# Designing a minibinder against a YqaJ viral recombinase domain

The target was a bacterial protein containing a YqaJ viral recombinase domain, and the sequence used may represent only one domain of it.

Target sequence: MIRNQDRSGWFGASDTAMVMGNWTTQTFRSWWLVKLGTISEHFSTRAMEMGNLFEIPIIHAIEALEGRRIKLGKHPIYLPRYRIRANYDGLCSTLIEIKTTKKMFKKVPKGYWQQCQVLMFAARRKLTELYAYELNDFDYEAPYFPEIDPGRLHRFEIAYDDAFIHSDYLPRVEILARALRERRYPIAPD

Starting binder, 66 residues: MKTVYDLTDDQFARVVRRAKRRGYTNEELAKRFGLPVDAFNPYSADDDDNGDDGLSDEEFYALLRN

The two are predicted to dock like this:
């Protein structure tokens, strides 16, 4: 932000719903203006703050529980051709993704599935281990230096879907990357 | 004229490794490519580099001038 002379943004894994969605909506238009650098959008929700505070403690708990080492995602993977900036949580032979939630899900939401596909593409991994941690009210009241309860940690496996990436995602994100470089509004492929 | 955005992801990685073998720092590459400095962290001069980037020296240095 401070050194942003080119106000153009990068497409993160969390942006995949916009990439795959309807490009004519007002929501997309606002998002696109942020990517162009025309407007700034800086806010943090309490949910995002909780995810940031719990991520490393959860990874450390997984390492202890499973007797394994997970490389923390300190530096994003940049793919300039696609204007992708992939922020992964942890990496080993698999991709490690951490989600915190107040309402536990029974199956991986489509949006999380899609995000993990893009992360696996960037990180060159074929499997994501998604760990979802169920936050309670005490976590929100005392979120610092959390003690992770293994009983509230749920593991899901997500296999890399090459067809989704190459047939669905990359054709769309490539159009967006080009439109961003040319500083214009994109037109959906049909 | 070819730019960094025209490279495949594999070519980009190989170009960065080549530049680092020739003494370019992450800061110099960030300035020359117009990319964030942390974009170059994954690549080192001494990585296992069995592939070449497919660029002549002229093409390679042309990328660094932009």
């Amino acid at each position: 932000m401070i050194r942003n002379q080119d106000r153009s943004g990068w497409f993160g894994a969390s942006d995949t719903a916009m990439v795959m969605g309807n490009w004519t909506t007002q929501t997309f238009r606002s998002w696109w203006l942020v990517k162009l650098g025309t407007i700034s959008e800086h806010f943090s929700t309490r949910a995002m703050e909780m995810g940031n505070l719990f991520e490393i403690p959860i990874i450390h708990a997984i390492e202890a529980l499973e007797g394994r080492r997970i490389k923390l995602g300190k530096h994003p993977i940049y793919l300039p051709r696609y204007r992708i900036r992939a922020n992964y949580d942890g990496l080993c032979s698999t991709l490690i993704e951490i989600k915190t939630t107040k309402k536990m899900f029974k199956k991986v939401p489509k949006g999380y599935w899609q995000q993990c596909q893009v992360l696996m593409f960037a990180a060159r991994r074929k499997l994501t281990e998604l760990y979802a941690y169920e936050l309670n009210d005490f976590d929100y009241e005392a979120p610092y230096f959390p003690e992770i309860d293994p009983g509230r940690l749920h593991r899901f496996e997500i296999a890399y879907d090459d067809a989704f990436i190459h047939s669905d995602y990359l054709p769309r994100v490539e159009i967006l990357a080009r439109a961003l470089r040319e500083r214009r509004y994109p037109i959906a492929p049909d | 004229m070819k730019t960094v955005y025209d490279l495949t992801d594999d070519q980009f990685a190989r170009v960065v490794r080549r530049a680092k073998r020739r003494g370019y720092t992450n800061e110099e590459l960030a300035k020359r490519f117009g990319l964030p400095v942390d974009a170059f962290n994954p690549y080192s001069a001494d990585d296992d580099d069995n592939g070449d980037d497919g660029l002549s020296d002229e093409e390679f240095y042309a990328l660094l001038r932009n």

The site centred on target residues H75 to R83, which run from a loop through a strand into a short helix, with W10, R124 and R181 nearby. All structures and binding effects described here were computed, not measured in a laboratory. Each candidate carried changes to the baseline, the best binder up to that point, and was compared with it.

## The flanks of the site

The F33L/N41E candidate's affinity was estimated to be higher than the baseline's, and it became the new baseline. In the binder's third helix, E41 still packed against target H75 but lacked the asparagine's hydrogen bond, while binder V4 gained contact with target P80. Position 33, in the second helix, had no persistent contact before or after. The contacts did not clearly explain the gain.

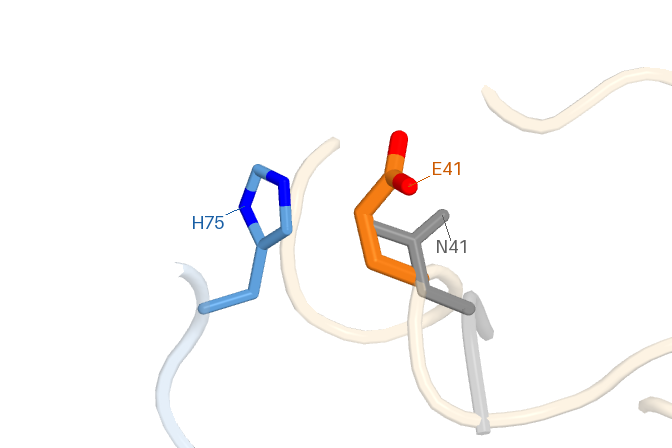
N41E beside target H75, with the old side chain gray, the new one orange and target residues blue. The close-ups each come from a single predicted structure, whose polar contacts are dashed; the text counts only contacts that most of the models share.

The predicted outcome of F12M/P42W was a loss of binding. The tryptophan, in the loop after the third helix, reached target I77, Y88, L91 and A123, where proline had only grazed P76. However, M12 in the first helix nearly lost the phenylalanine's contact with target P80, and binder D6 lost its backbone hydrogen bond to R81. These losses may have outweighed the new packing.

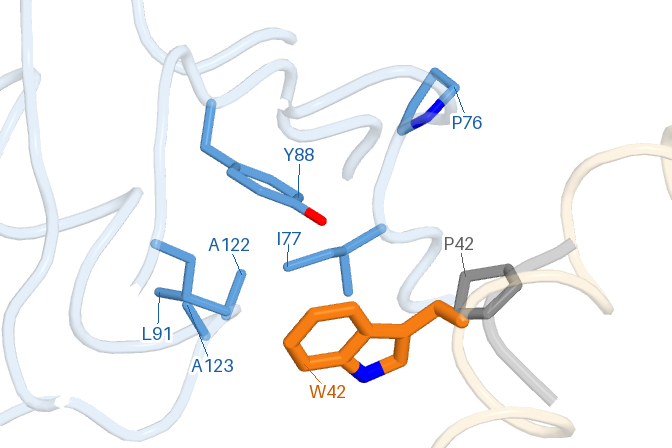
P42W near target P76, I77, Y88, L91 and A123.

The computed effect of D9N/E41Y on binding was neutral, and the baseline was kept. N9, in the first helix, retained target L79 but lost Y82, while Y41 packed on H75 as glutamate had. Binder D38 switched its hydrogen bond from target Y78 to H75, and binder Y5 lost one to R83. The larger ring at 41 brought no evident advantage.

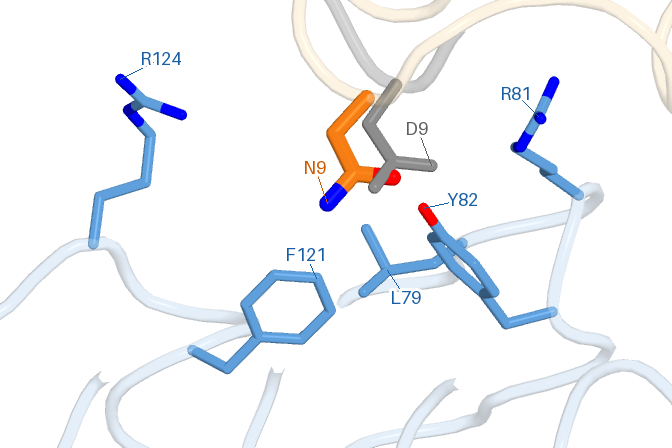
D9N near target L79, Y82 and R124.

For V4N/L7V/Y43L, predicted affinity declined sharply, and the binder could not be placed reliably. Of these loop residues, V4 had packed on target P80, whereas L7 and Y43 had only brushed R81 and Y78. Polar asparagine may suit a proline ring poorly, but the changes were not tested separately.

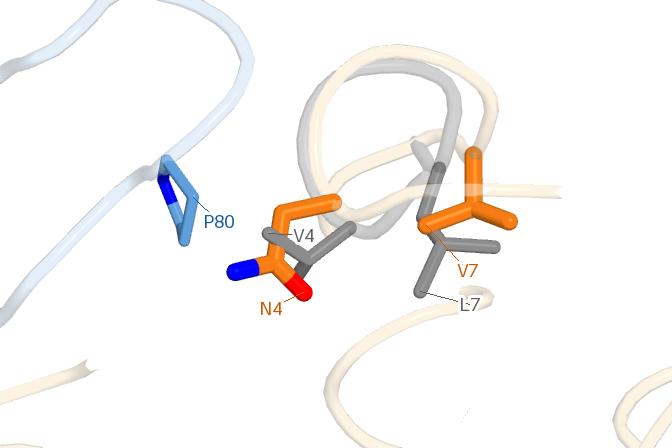
V4N and L7V near target P80.

The T3D/P42L candidate was estimated to bind more tightly, and both changes were carried forward. T3 had made no lasting contact, but D3 formed a salt bridge with target R181, as did binder D6, which gave up its bond to R81. L42 packed against target H75 and I77. Charge pairing and added nonpolar contact were both plausible contributors.

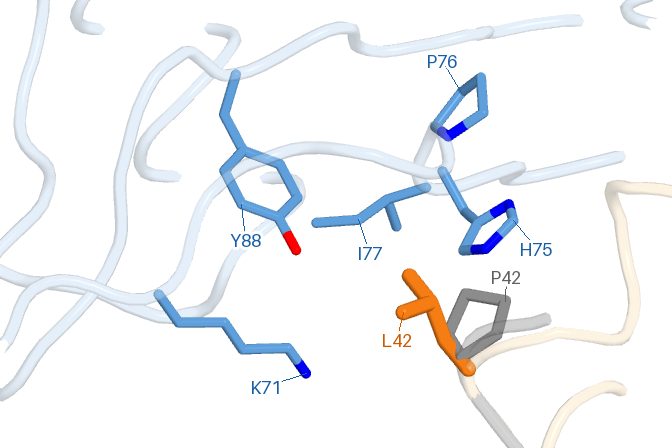
P42L near target H75, P76 and I77.

## The surface around target W10 and Y78

The modelled outcome of P36R/L42R was a loss of binding. Binder P36, in a loop, had lain against target W10 and Y78. Arginine instead hydrogen-bonded to the backbone of target D6 and S8, bringing its positive charge close to target R85. R42 kept target I77 but lost H75. Repulsion and lost ring packing probably outweighed the new bonds.

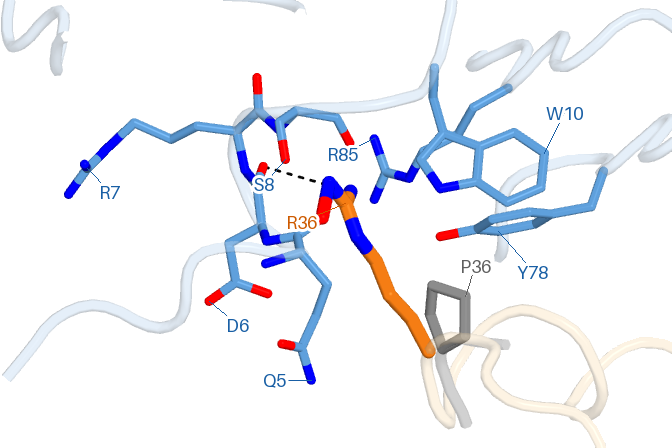
P36R near target D6, S8, W10, Y78 and R85.

The predicted effect of P36D/A39F was strongly negative, with no dependable binding mode. Both original residues had packed on target Y78, A39 doing so from the third helix. Aspartate put a charge where proline had met aromatic rings, and phenylalanine may have been too large for the alanine's space.

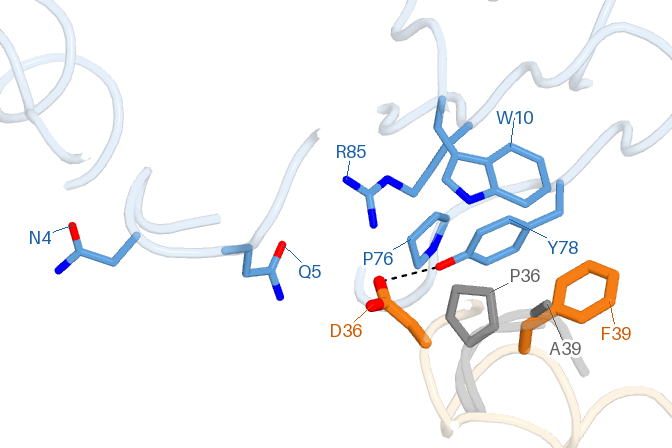
P36D and A39F near target W10, Y78 and R85.

For A39R/E41A, computed affinity fell steeply, and the complex was again uncertain. A long, charged side chain replaced the methyl group against target Y78, while the side chain that had packed on H75 was truncated. Either could have disturbed the seating of the third helix.

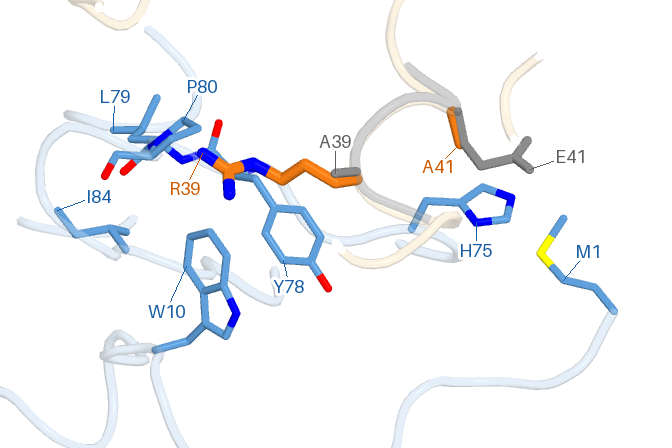
E41A and A39R, laid onto the earlier design's pose, near target H75 and Y78.

## The amino-terminal loop and the central contacts

The D3K/Y5I candidate's affinity was estimated to be far below the baseline's. Lysine made no stable contact, and the salt bridges from binder positions 3 and 6 to target R181 disappeared. I5 touched R181 but lacked the tyrosine's packing on target P80 and R83. This arginine-rich edge appeared ill suited to a positive charge, although losing the ring may have mattered as much.

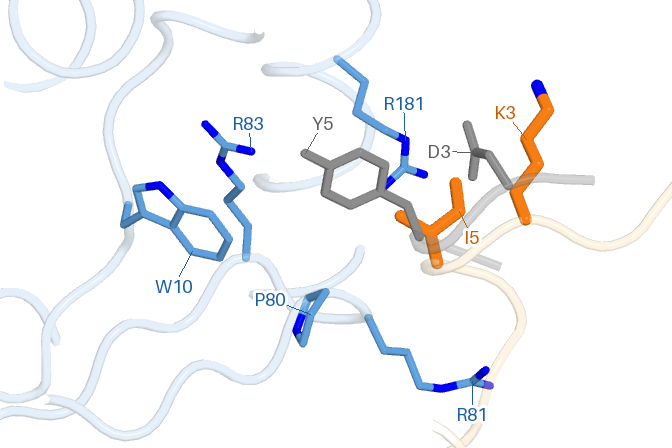
Y5I and D3K near target P80, R83 and R181.

The predicted outcome of A39M/L42V was a large loss of binding, without a credible docked structure. Methionine is nonpolar and flexible, so crowding against target Y78 seemed a likelier explanation than polarity. The shorter valine might also have failed to reach target H75 and I77.

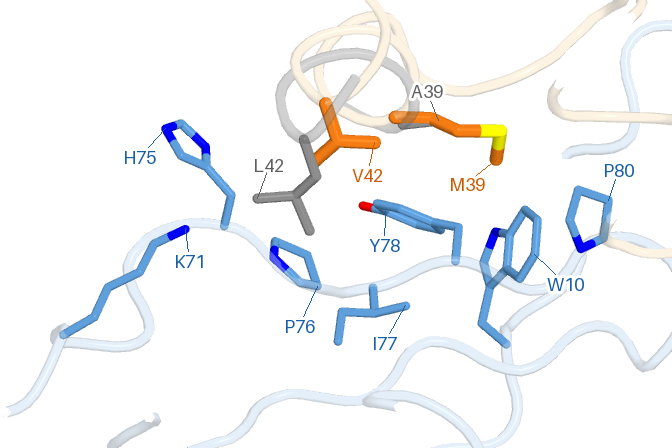
L42V and A39M near target H75, I77 and Y78.

The modelled effect of D10Y/L35P was strongly negative, and the binder's position was unresolved. Tyrosine removed the charge that had paired the first helix with target R124. Proline replaced a leucine resting on target W10 and may have distorted that binder loop.

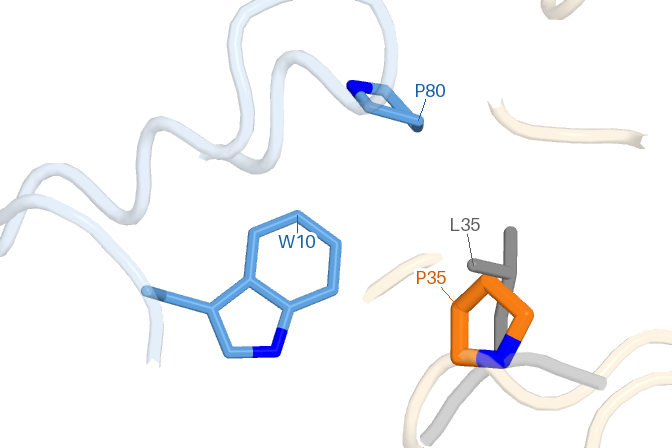
L35P near target W10 and P80.

## The third helix and the target strand

For D38E/L42P, predicted affinity declined. E38 preserved the aspartate's packing and hydrogen bond with target Y78, and added contact with P76 and a salt bridge to R85. The restored proline, however, lost the leucine's hold on target H75 and I77. This suggested that L42 was valuable, although a cost from E38 could not be excluded.

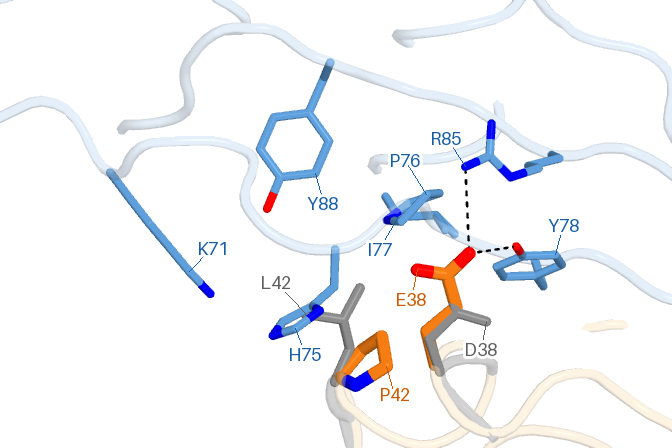
D38E and L42P near target H75, I77, Y78 and R85.

The D38F/E41V candidate was estimated to bind much more weakly. Both new side chains packed on target H75, and F38 also touched Y78, but without the aspartate's hydrogen bond. The binder shifted, and its D3 and D6 lost their salt bridges to target R181. The polar residues may have helped to align the whole interface.

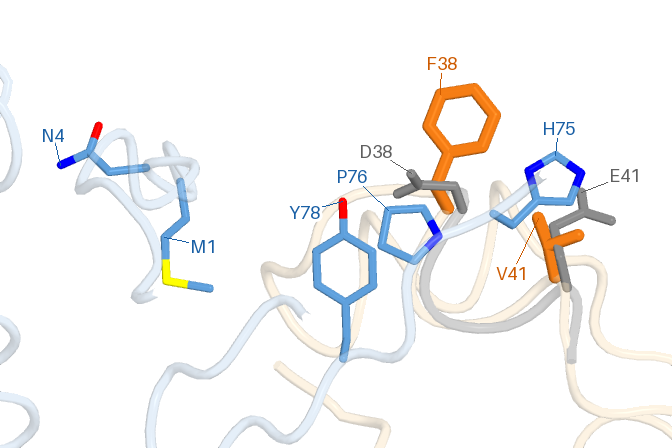
D38F and E41V near target H75, P76 and Y78.

## The first helix and the wider interface

The computed outcome of D9P/A30S/N66Q was a gain in binding, making it the new baseline. P9 packed on target L79 and Y82 as aspartate had, while positions 30 and 66 remained without steady contacts. Binder Y5 regained its hydrogen bond to target R83 and binder L35 its packing on P80, though D6 lost its salt bridge to R181. Proline may have suited the nonpolar patch and stiffened the start of the helix, but its contribution was not isolated.

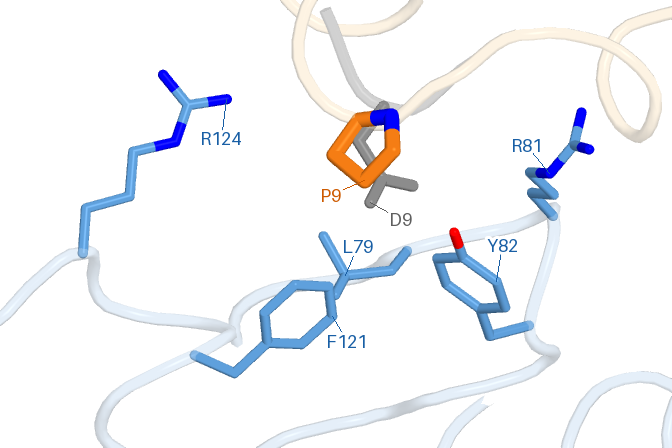
D9P near target L79 and Y82.

The predicted effect of Y5D/P9Q was negative. D5 formed a salt bridge with target R181 but surrendered the tyrosine's contacts with P80 and R83. Q9 kept target L79 and exchanged Y82 for R124 and a hydrogen bond to the A122 backbone. The new polar interactions apparently did not compensate for the lost ring contacts.

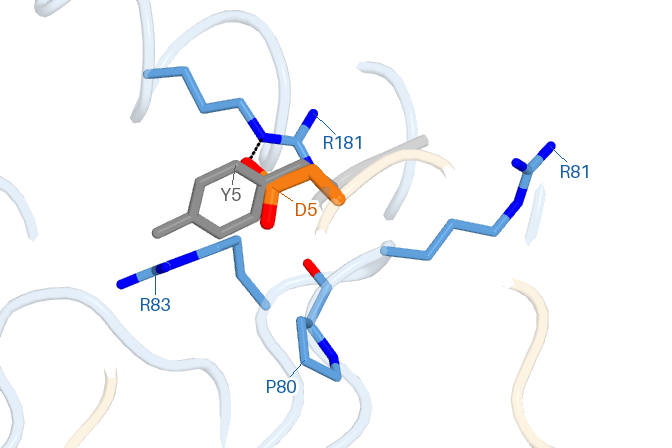
Y5D near target P80, R83 and R181.

For D6Q/F12M, modelled affinity dropped markedly. Q6 retained the backbone hydrogen bond to target R81, and M12 still packed on P80, so the contacts did not explain the result. Losing a negative charge near arginines, or an aromatic ring against proline, remained possible causes.

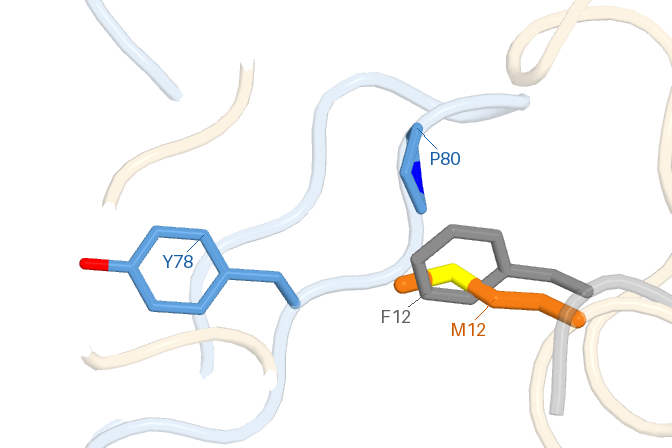
F12M near target Y78 and P80.

The A39W/L42W candidate's affinity was estimated to be far lower than the baseline's, with no trustworthy placement. Bulky rings replaced the residues facing target Y78, H75 and I77. Tryptophan at 42 had earlier been compatible with a docked complex, so crowding at 39 was the likelier cause.

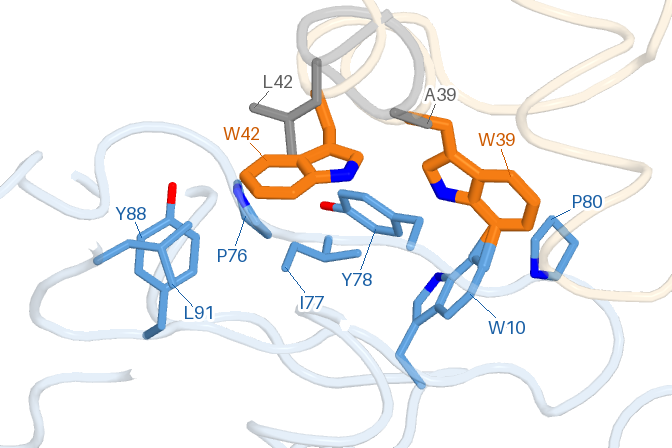
L42W and A39W near target I77, Y78 and Y88.

## What the predictions favor

The best design carried T3D/D9P/A30S/F33L/N41E/P42L/N66Q. It was predicted to bind far better than the starting binder, and its interface was modelled with confidence.

Final sequence: MKDVYDLTPDQFARVVRRAKRRGYTNEELSKRLGLPVDAFELYSADDDDNGDDGLSDEEFYALLRQ

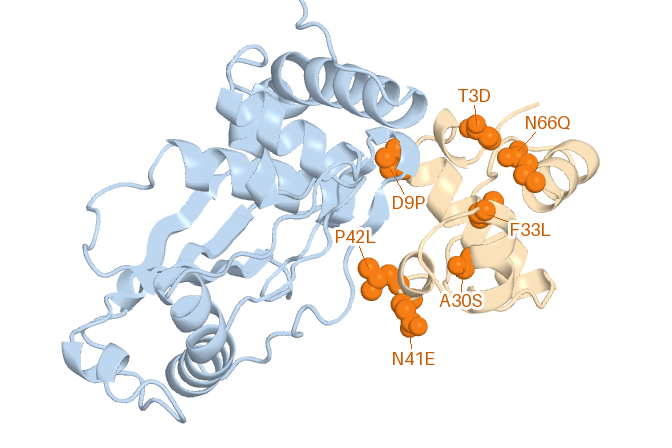
The final complex, with the target pale blue, the binder pale orange and side chains that differ from the start as orange spheres.

The predictions favored close nonpolar packing at the centre of the site. Binder V4, Y5, F12 and L35 surrounded target P80, with aromatic rings preferred at 5 and 12. Binder P9 met target L79 and Y82, L35 and P36 covered W10, and P36 and A39 lay against Y78. At position 42, a medium-sized leucine suited target H75 and I77.

Around this core, the favored binder residues were acidic or could form hydrogen bonds: D10 paired with target R124, D38 with Y78, Y5 with R83, and D6 with R81 through a backbone bond, while E41 packed on H75. D3 was also retained, although its salt bridge to target R181 was not evident in the final model.

Because changes were made in groups, these preferences remain inferences. The predictions argued most consistently against enlarging binder A39, since every such candidate lost a reliable pose. They also disfavored positive charge near the target's arginines, and trading established ring packing for new polar contacts.